A phenylalanine sits on a loop of the target, a haloacid dehalogenase type II from Mammaliicoccus, offering its aromatic ring to a binding partner. Around it lies a mixed site of loops, helices and strand, faced here by a helical minibinder of 89 residues. All the structures and binding outcomes that follow are computed, and none has been measured.

Target sequence: MIKTVVYDLYGTLVDIDSVREKSEKLFPGNGDRIAKAWRYKLIEYTHVRQLVDEYKPFSKVIRDSLEYVLSRNDFDYSLKEINECMAAYNQLTPFPDVAHTLKELSEVDQIIFSNGNKNMIEQVLDYSNITSYFKFILSLEEFGVYKPDSNGYALLEENIPYNKDEVLFVSSNKWDIVGAQKFGFQTAWVNRNFSDFEYIEVKPDFELQSLYSIKDLI

Starting binder: MIILDSKESILEFMYEIAEDNGMEDYDEEELEEYADILEEILEIEDFKERIAALKALHEDLYGGDDEGRIGRYAALYLIDQLKAKEKEQ

The two are predicted to dock like this:
Amino acid sequence: MIKTVVYDLYGTLVDIDSVREKSEKLFPGNGDRIAKAWRYKLIEYTHVRQLVDEYKPFSKVIRDSLEYVLSRNDFDYSLKEINECMAAYNQLTPFPDVAHTLKELSEVDQIIFSNGNKNMIEQVLDYSNITSYFKFILSLEEFGVYKPDSNGYALLEENIPYNKDEVLFVSSNKWDIVGAQKFGFQTAWVNRNFSDFEYIEVKPDFELQSLYSIKDLI
Amino acid sequence: MIILDSKESILEFMYEIAEDNGMEDYDEEELEEYADILEEILEIEDFKERIAALKALHEDLYGGDDEGRIGRYAALYLIDQLKAKEKEQ
Repeated sequence: MIKTVVYDLYGTLVDIDSVREKSEKLFPGNGDRIAKAWRYKLIEYTHVRQLVDEYKPFSKVIRDSLEYVLSRNDFDYSLKEINECMAAYNQLTPFPDVAHTLKELSEVDQIIFSNGNKNMIEQVLDYSNITSYFKFILSLEEFGVYKPDSNGYALLEENIPYNKDEVLFVSSNKWDIVGAQKFGFQTAWVNRNFSDFEYIEVKPDFELQSLYSIKDLI
Repeated sequence: MIILDSKESILEFMYEIAEDNGMEDYDEEELEEYADILEEILEIEDFKERIAALKALHEDLYGGDDEGRIGRYAALYLIDQLKAKEKEQ
């Protein structure tokens, strides 16, 4: 019986498309290309750093990945422009289906579980005005671990008053769904853009096209 | 969950999306156009064709302003609604 909903944050509740807009303003004609490459590199770095035991906080990995992308594509950039791109990660807005869903599920404990630094998570939730919906806000920064390492999900389980089988784990990130599923949570993959799941022999328990249907699962 | 089965119910949901997200300056005539399109899609008899048309609308409105975002999320809601009905059969 599901008693709580655990959400990933970046790309699941808050829309990272604002990063594309900032990138386009600073590097006209290149916003989409920079934002895509930046997101890909960021995720790659968190995975590689976890695998080789070279943890670095999320905010610094965001910066490293941006500098790599800009340098590799021969963009001239200043420290000021880097800082402006970095600030965008604190000013993300929720996806349109988020506020309704969080209000509808207010009788159920709702939890944030993220790779992000604690202060980054708090800033973006405050900016988005959704902080009050969450009973617990859990950051893996305190433990120096990145998803999808199984230790991350074990730390989630240890730090909430729910058993594994009482949790619905919600994420738009396929690698996060793979990690959570392998750990043993029930999973709901939020597939807003109609992509295919990964060709890894691990499947989500549920596929949703939006957050609106979560209430039907609990 | 609100059942969307008419232009009126679709528009009411679109207004709810706008209110939930602080979208105060939308063009109501544009929302009505999207609601008309969504209502027409619901009249398609074939389930797969209805889903495909909703996906196409969602894709066509990508990158738009507030009205486009409202239309996209109404389309996503309808896809989830239709899939839930199909599953019950």

That phenylalanine is the target's Phe194, and the binder meets it with Lys55 and His58 from helix 3 and Leu76 and Ile79 from helix 4. Helix 4 also runs past the target's Pro96, Arg192 and Gln209 to Ser213, while helix 1 reaches its Pro96, His100 and Tyr212. Each trial makes substitutions in the working design, the best binder so far.

## Trial 1: Phe13 and Glu16

Changing Phe13 to Leu and Glu16 to Trp, both in helix 1, makes the modelled interaction weaker. Phe13 rests against the target's Tyr212, which the smaller leucine no longer holds. Tryptophan lies against that tyrosine and the target's His100, but gives up glutamate's hydrogen bond to the histidine. The new ring apparently fails to repay these losses.

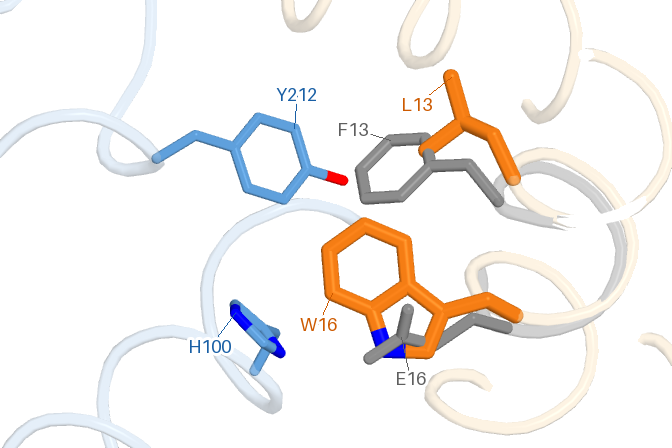
Phe13 to Leu and Glu16 to Trp beside the target's His100 and Tyr212, with old side chains gray, new ones orange and target residues blue. Dashes in these pictures mark polar contacts in a single prediction; the text goes by what most predictions agree on, which may be fewer bonds.

## Trial 2: Lys55 and Tyr73

With Lys55 to Val in helix 3 and Tyr73 to His in helix 4, the design is far inferior by the score. Valine still meets the target's Phe194. Histidine keeps tyrosine's contacts with the target's Pro96 and Asp97 but loses Arg192. The shorter ring may be unable to span both loops, though valine could share the blame.

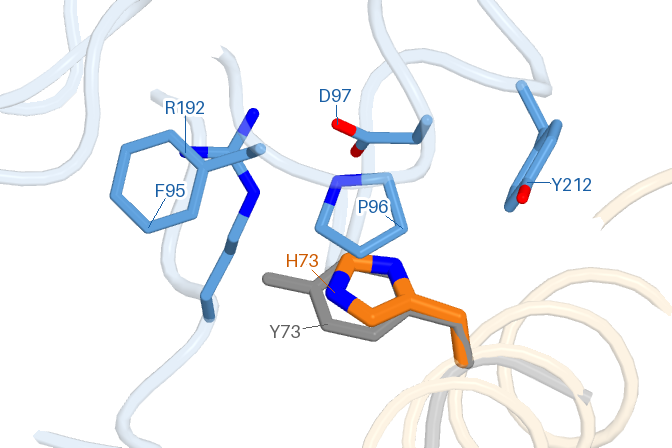
Tyr73 to His among the target's Phe95, Pro96, Asp97, Arg192 and Tyr212.

## Trial 3: Glu16 and Arg72

Glu16 to Thr, paired with Arg72 to Glu in helix 4, leaves the modelled interaction essentially unchanged. Threonine only grazes the target's His100, and position 72 loses its faint contact with the target's Asn193. The binder's His58 gains a hydrogen bond to the target's Arg192 backbone, perhaps offsetting the one Glu16 gives up. The starting binder remains the working design.

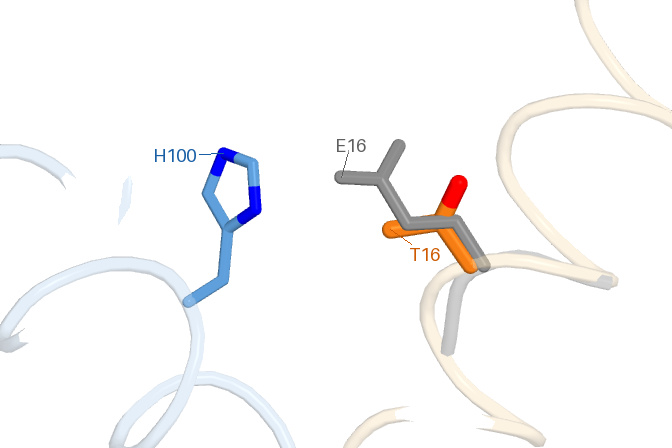
Glu16 to Thr next to the target's His100.

## Trial 4: Lys55, His58 and Lys83

This trial combines Lys55 to Glu, His58 to Phe and, in helix 4, Lys83 to Asp, and the modelled interaction gets much weaker. Originally the first two lean on the target's Phe194 and the third brushes its Gln209. The variant has no reliable predicted placement, so its contacts cannot identify a cause.

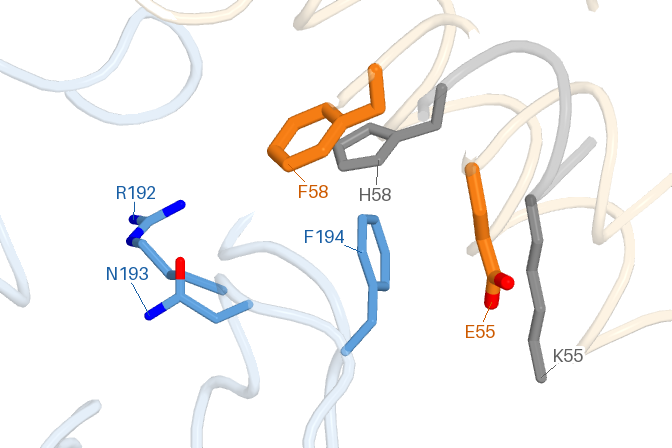
His58 to Phe and Lys55 to Glu near the target's Arg192, Asn193 and Phe194.

## Trial 5: Tyr73 and Leu76

Tyr73 to Arg with Leu76 to Phe gives a design far inferior by the score. Both original residues press on the target's Arg192 from the middle of helix 4, and the variant's position is uncertain. Arginine could repel that positive charge, or phenylalanine could crowd the space, but both ideas are guesses.

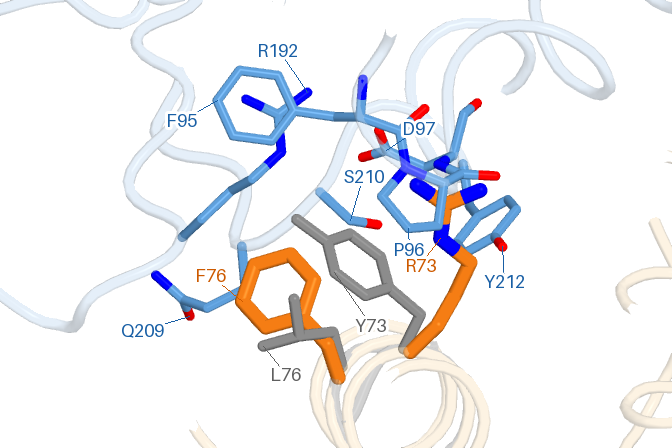
Tyr73 to Arg and Leu76 to Phe, laid onto the earlier design's pose near the target's Pro96, Arg192 and Tyr212.

## Trial 6: His58, Tyr73 and Asp80

The modelled interaction is much weaker with His58 to Gln, Tyr73 to Arg and Asp80 to Leu. Again, no dependable binding arrangement emerges. Asp80, in helix 4, hydrogen bonds to the target's backbone at Gln209 and Ser210, and to its Ser210 and Ser213 side chains. Leucine's side chain cannot make such bonds, although Arg73 is also suspect, being common to this trial and the previous one.

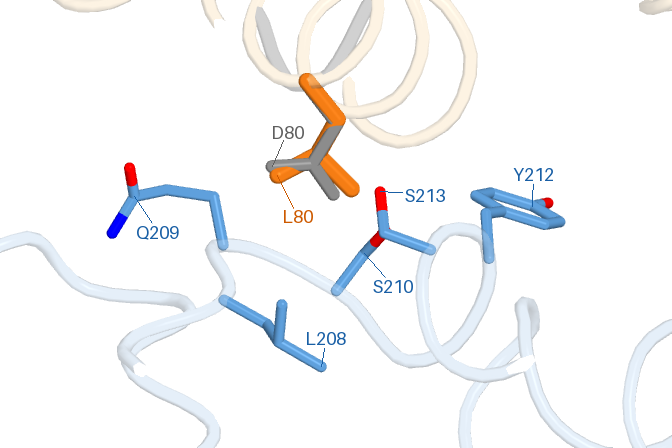
Asp80 to Leu, laid onto the earlier design's pose beside the target's Gln209, Ser210 and Ser213.

## Trial 7: Arg69 and Tyr77

Two helix 4 substitutions, Arg69 to Lys and Tyr77 to Leu, make the modelled interaction stronger. Lysine loses arginine's salt bridge to the target's Asp15 and only skims its Pro96, while leucine preserves the contact with the target's Tyr212.

Elsewhere, the binder's Asp20 and Tyr73 gain hydrogen bonds to the target's His100 and Arg192 respectively, and Asp80 loses one to the target's Ser210. Smaller side chains may let the binder settle differently. Both substitutions enter the working design.

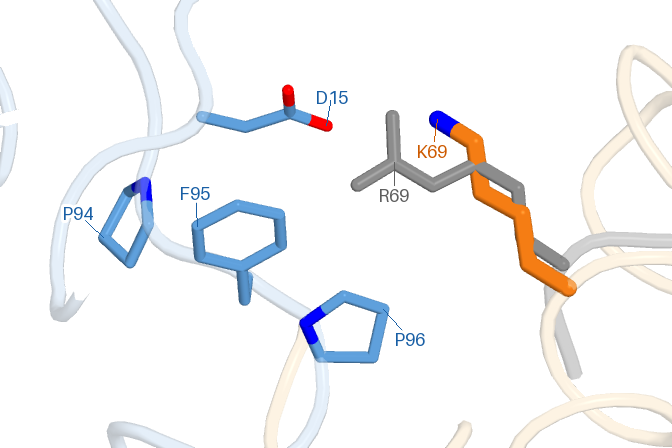
Arg69 to Lys near the target's Asp15, Pro94, Phe95 and Pro96.

## Trial 8: Met1, Tyr62 and Ile79

Met1 to Phe at the chain's start, Tyr62 to Phe in a loop and Ile79 to Leu together prove far inferior by the score. Positions 1 and 62 make only glancing contacts before and after. Leu79 keeps the target's Phe194 but loses its Gln209, and the binder's Asp20 and Asp80 respectively lose and regain a hydrogen bond. These modest shifts do not explain so large a drop.

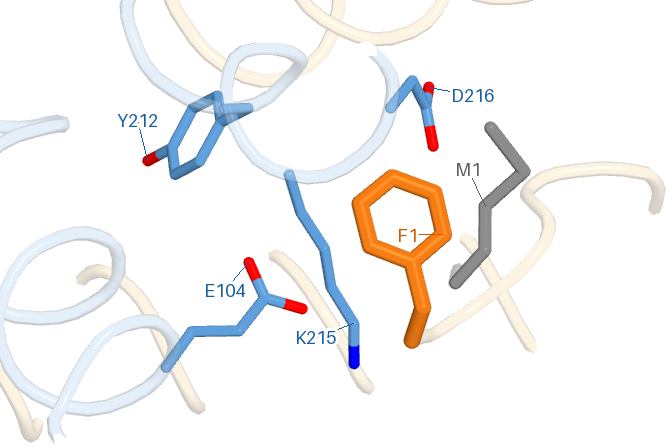
Met1 to Phe near the target's Glu104, Tyr212, Lys215 and Asp216.

## Trial 9: Met1 and Lys55

Substituting Met1 to Gln and Lys55 to Phe leaves the modelled interaction much weaker. Glutamine, like methionine, hardly reaches the target's Asp216. Phe55 still contacts the target's Phe194, but the binder's Leu76 comes away from the target's Arg192. A rigid ring may fit here less easily than lysine's flexible chain, though its effect is not isolated.

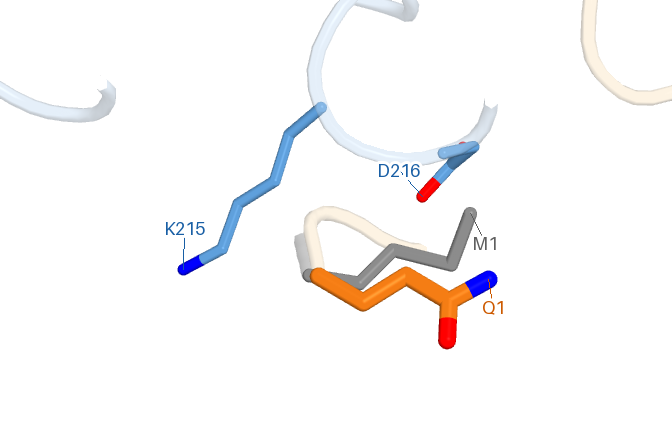
Met1 to Gln near the target's Lys215 and Asp216.

## Trial 10: Ile17 and Tyr26

With Ile17 to Val in helix 1 and Tyr26 to Val in a loop, the design is superior by the score. Position 17 still just brushes the target's Pro96 and Tyr212, and position 26 makes no lasting contact either way. The binder's Lys69 now rests on the target's Pro96, suggesting an indirect adjustment, but the contacts explain little. Both valines are carried forward.

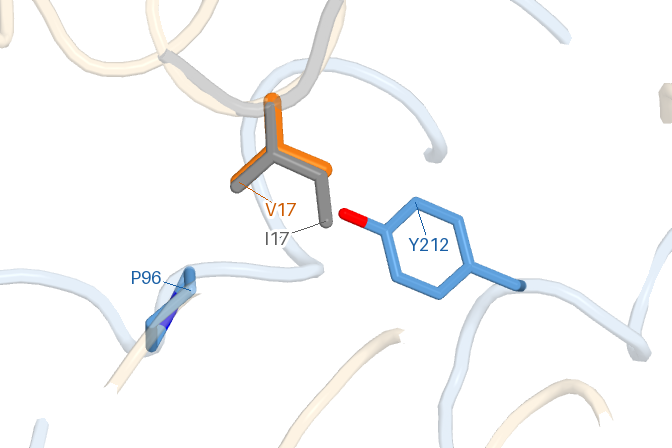
Ile17 to Val near the target's Pro96 and Tyr212.

## Trial 11: Glu16 and Asn21

The modelled interaction gets weaker after Glu16 to Lys and Asn21 to Glu in helix 1. Lysine drops the hydrogen bond to the target's His100. Asn21 lies on the target's Pro96 and bonds to its backbone, whereas glutamate bonds to the backbone from Val98 to His100. The binder's Tyr73 also loses its bond to the target's Arg192, so the new bonds may cost a better fit elsewhere.

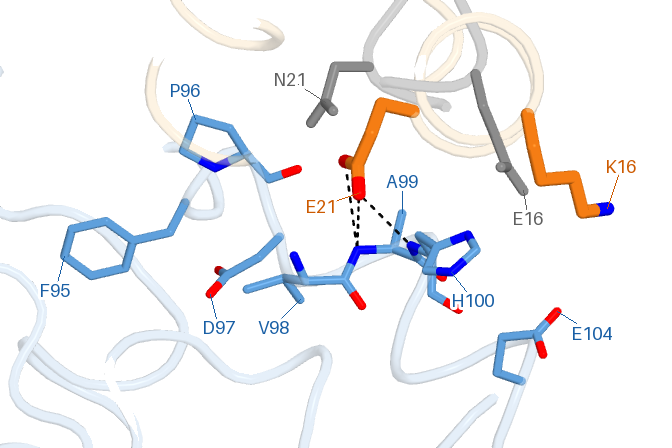
Asn21 to Glu and Glu16 to Lys along the target's Phe95 to His100.

## Trial 12: Met1, Asn21 and Lys55

Met1 to Leu, Asn21 to Ile and Lys55 to Gln yield a design inferior by the score. In the current working design, Met1 lies against the target's His100 and Tyr212, and its backbone bonds to the target's Glu104. Leucine loses these holds. Ile21 still touches the target's Pro96 without the hydrogen bond, while Gln55 stays on its Phe194. The losses at positions 1 and 21 are both plausible causes.

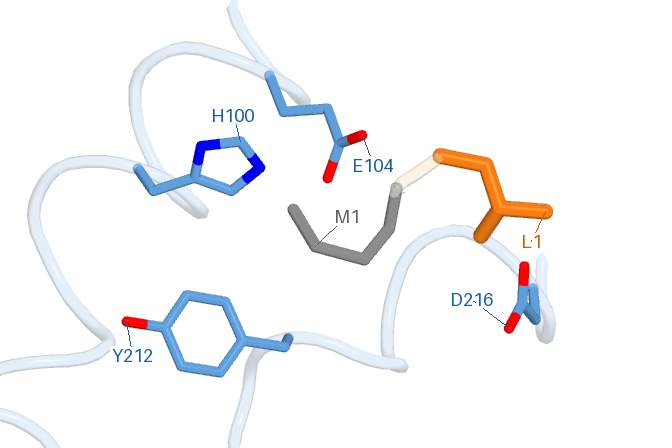
Met1 to Leu near the target's His100, Glu104, Tyr212 and Asp216.

## Trial 13: Lys48, His58 and Ile79

Lys48 to Gln and His58 to Asn in helix 3, joined by Ile79 to Ala, make the modelled interaction stronger. Position 48 has no stable target contact before or after. Asn58 stays on the target's Phe194 and adds a hydrogen bond to its Arg192 backbone. Ala79 keeps Phe194 but releases the target's Gln209.

The binder's Arg72 now bonds to the target's Arg192 backbone and Asn193, and Asp80 regains its bond to the target's Ser210. Less bulk around the phenylalanine may let these polar groups approach. All three substitutions join the working design.

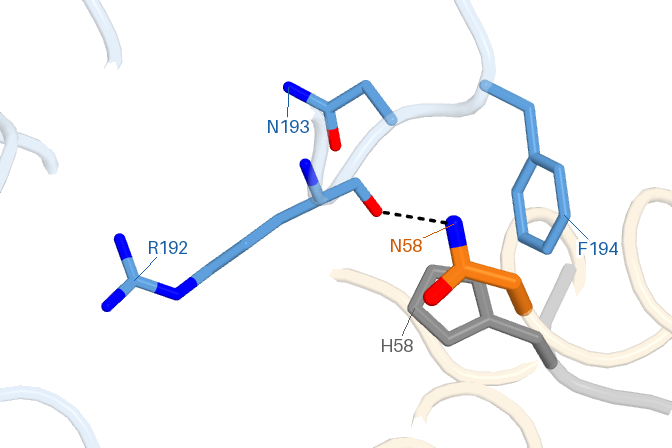
His58 to Asn beside the target's Arg192, Asn193 and Phe194.

## Trial 14: Ile51, Tyr62 and Leu76

Ile51 to Val in helix 3, Tyr62 to Ser and Leu76 to Val leave the design far inferior by the score. Position 51 loses its light touch on the target's Phe194, and serine loses the hydrogen bond Tyr62 now makes to the target's Asp17. Val76 picks up the target's Ser210, but both it and Tyr73 stop pressing on the target's Arg192. These side chains are probably too short.

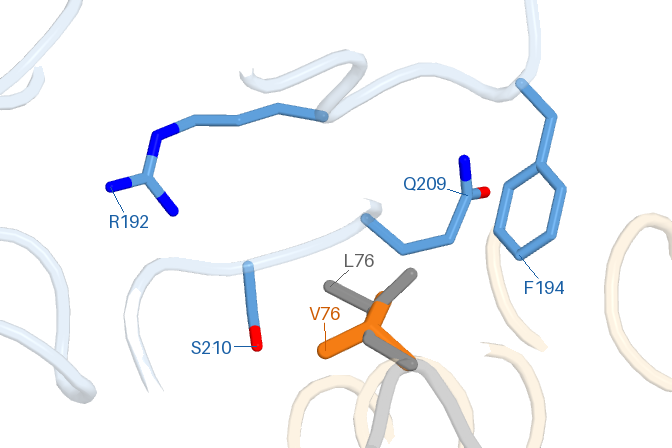
Leu76 to Val among the target's Arg192, Phe194, Gln209 and Ser210.

## Trial 15: Tyr62, Arg72 and Leu76

With Tyr62 to Gln, Arg72 to Met and Leu76 to Gln, the modelled interaction gets much weaker. Gln62 bonds to the target's Asn193 instead of its Asp17, and methionine loses both of Arg72's hydrogen bonds. Gln76 bonds to the target's Arg192 backbone but leaves its Phe194. The new polar contacts seem a poor exchange for the old bonds and leucine's hydrophobic surface.

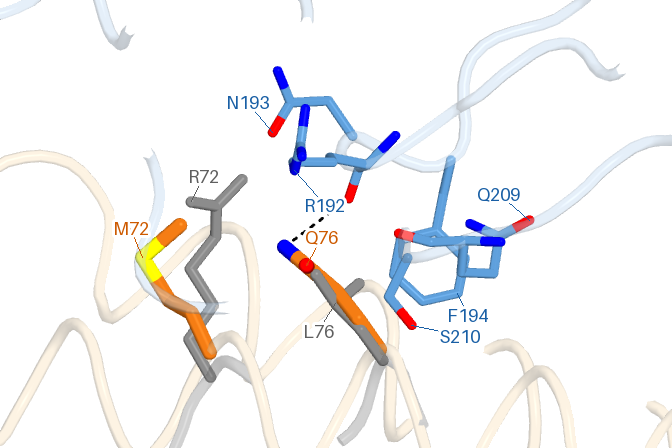
Leu76 to Gln and Arg72 to Met near the target's Arg192, Asn193, Phe194 and Gln209.

## The resulting binder

The best design comes from trial 13 and carries Val17, Val26, Gln48, Asn58, Lys69, Leu77 and Ala79. Its modelled interaction is far stronger than the starting binder's, and its interface is predicted with confidence.

Final binder: MIILDSKESILEFMYEVAEDNGMEDVDEEELEEYADILEEILEIEDFQERIAALKALNEDLYGGDDEGKIGRYAALLLADQLKAKEKEQ

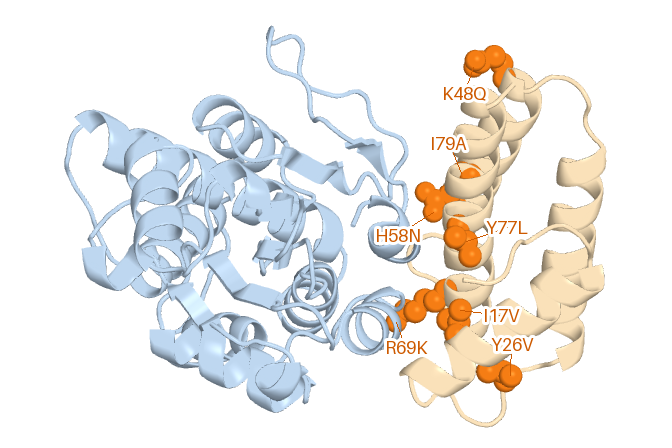
The whole final complex, with the target pale blue, the binder pale orange and side chains that differ from the start as orange spheres.

## What this target wants

Every trial combines substitutions, so individual preferences are inferences. The predictions favor a helix 4 with an aromatic, hydrogen-bonding Tyr73 spanning the target's Pro96 and Arg192, a hydrophobic Leu76 between its Arg192 and Phe194, and Asp80's carboxylate against its Gln209, Ser210 and Ser213.

Around the target's Phe194, they favor flexible Lys55 with compact Asn58 and Ala79. The binder's Phe13, Leu77 and Met1 supply nonpolar cover for the target's Tyr212, while Asn21, Tyr62 and Arg72 provide hydrogen bonds.

The predictions argue against replacing Lys55, Tyr62, Tyr73 or Leu76, since every variant that does so fares worse. They also discourage adding a large ring or a new hydrogen bond at the expense of the existing fit.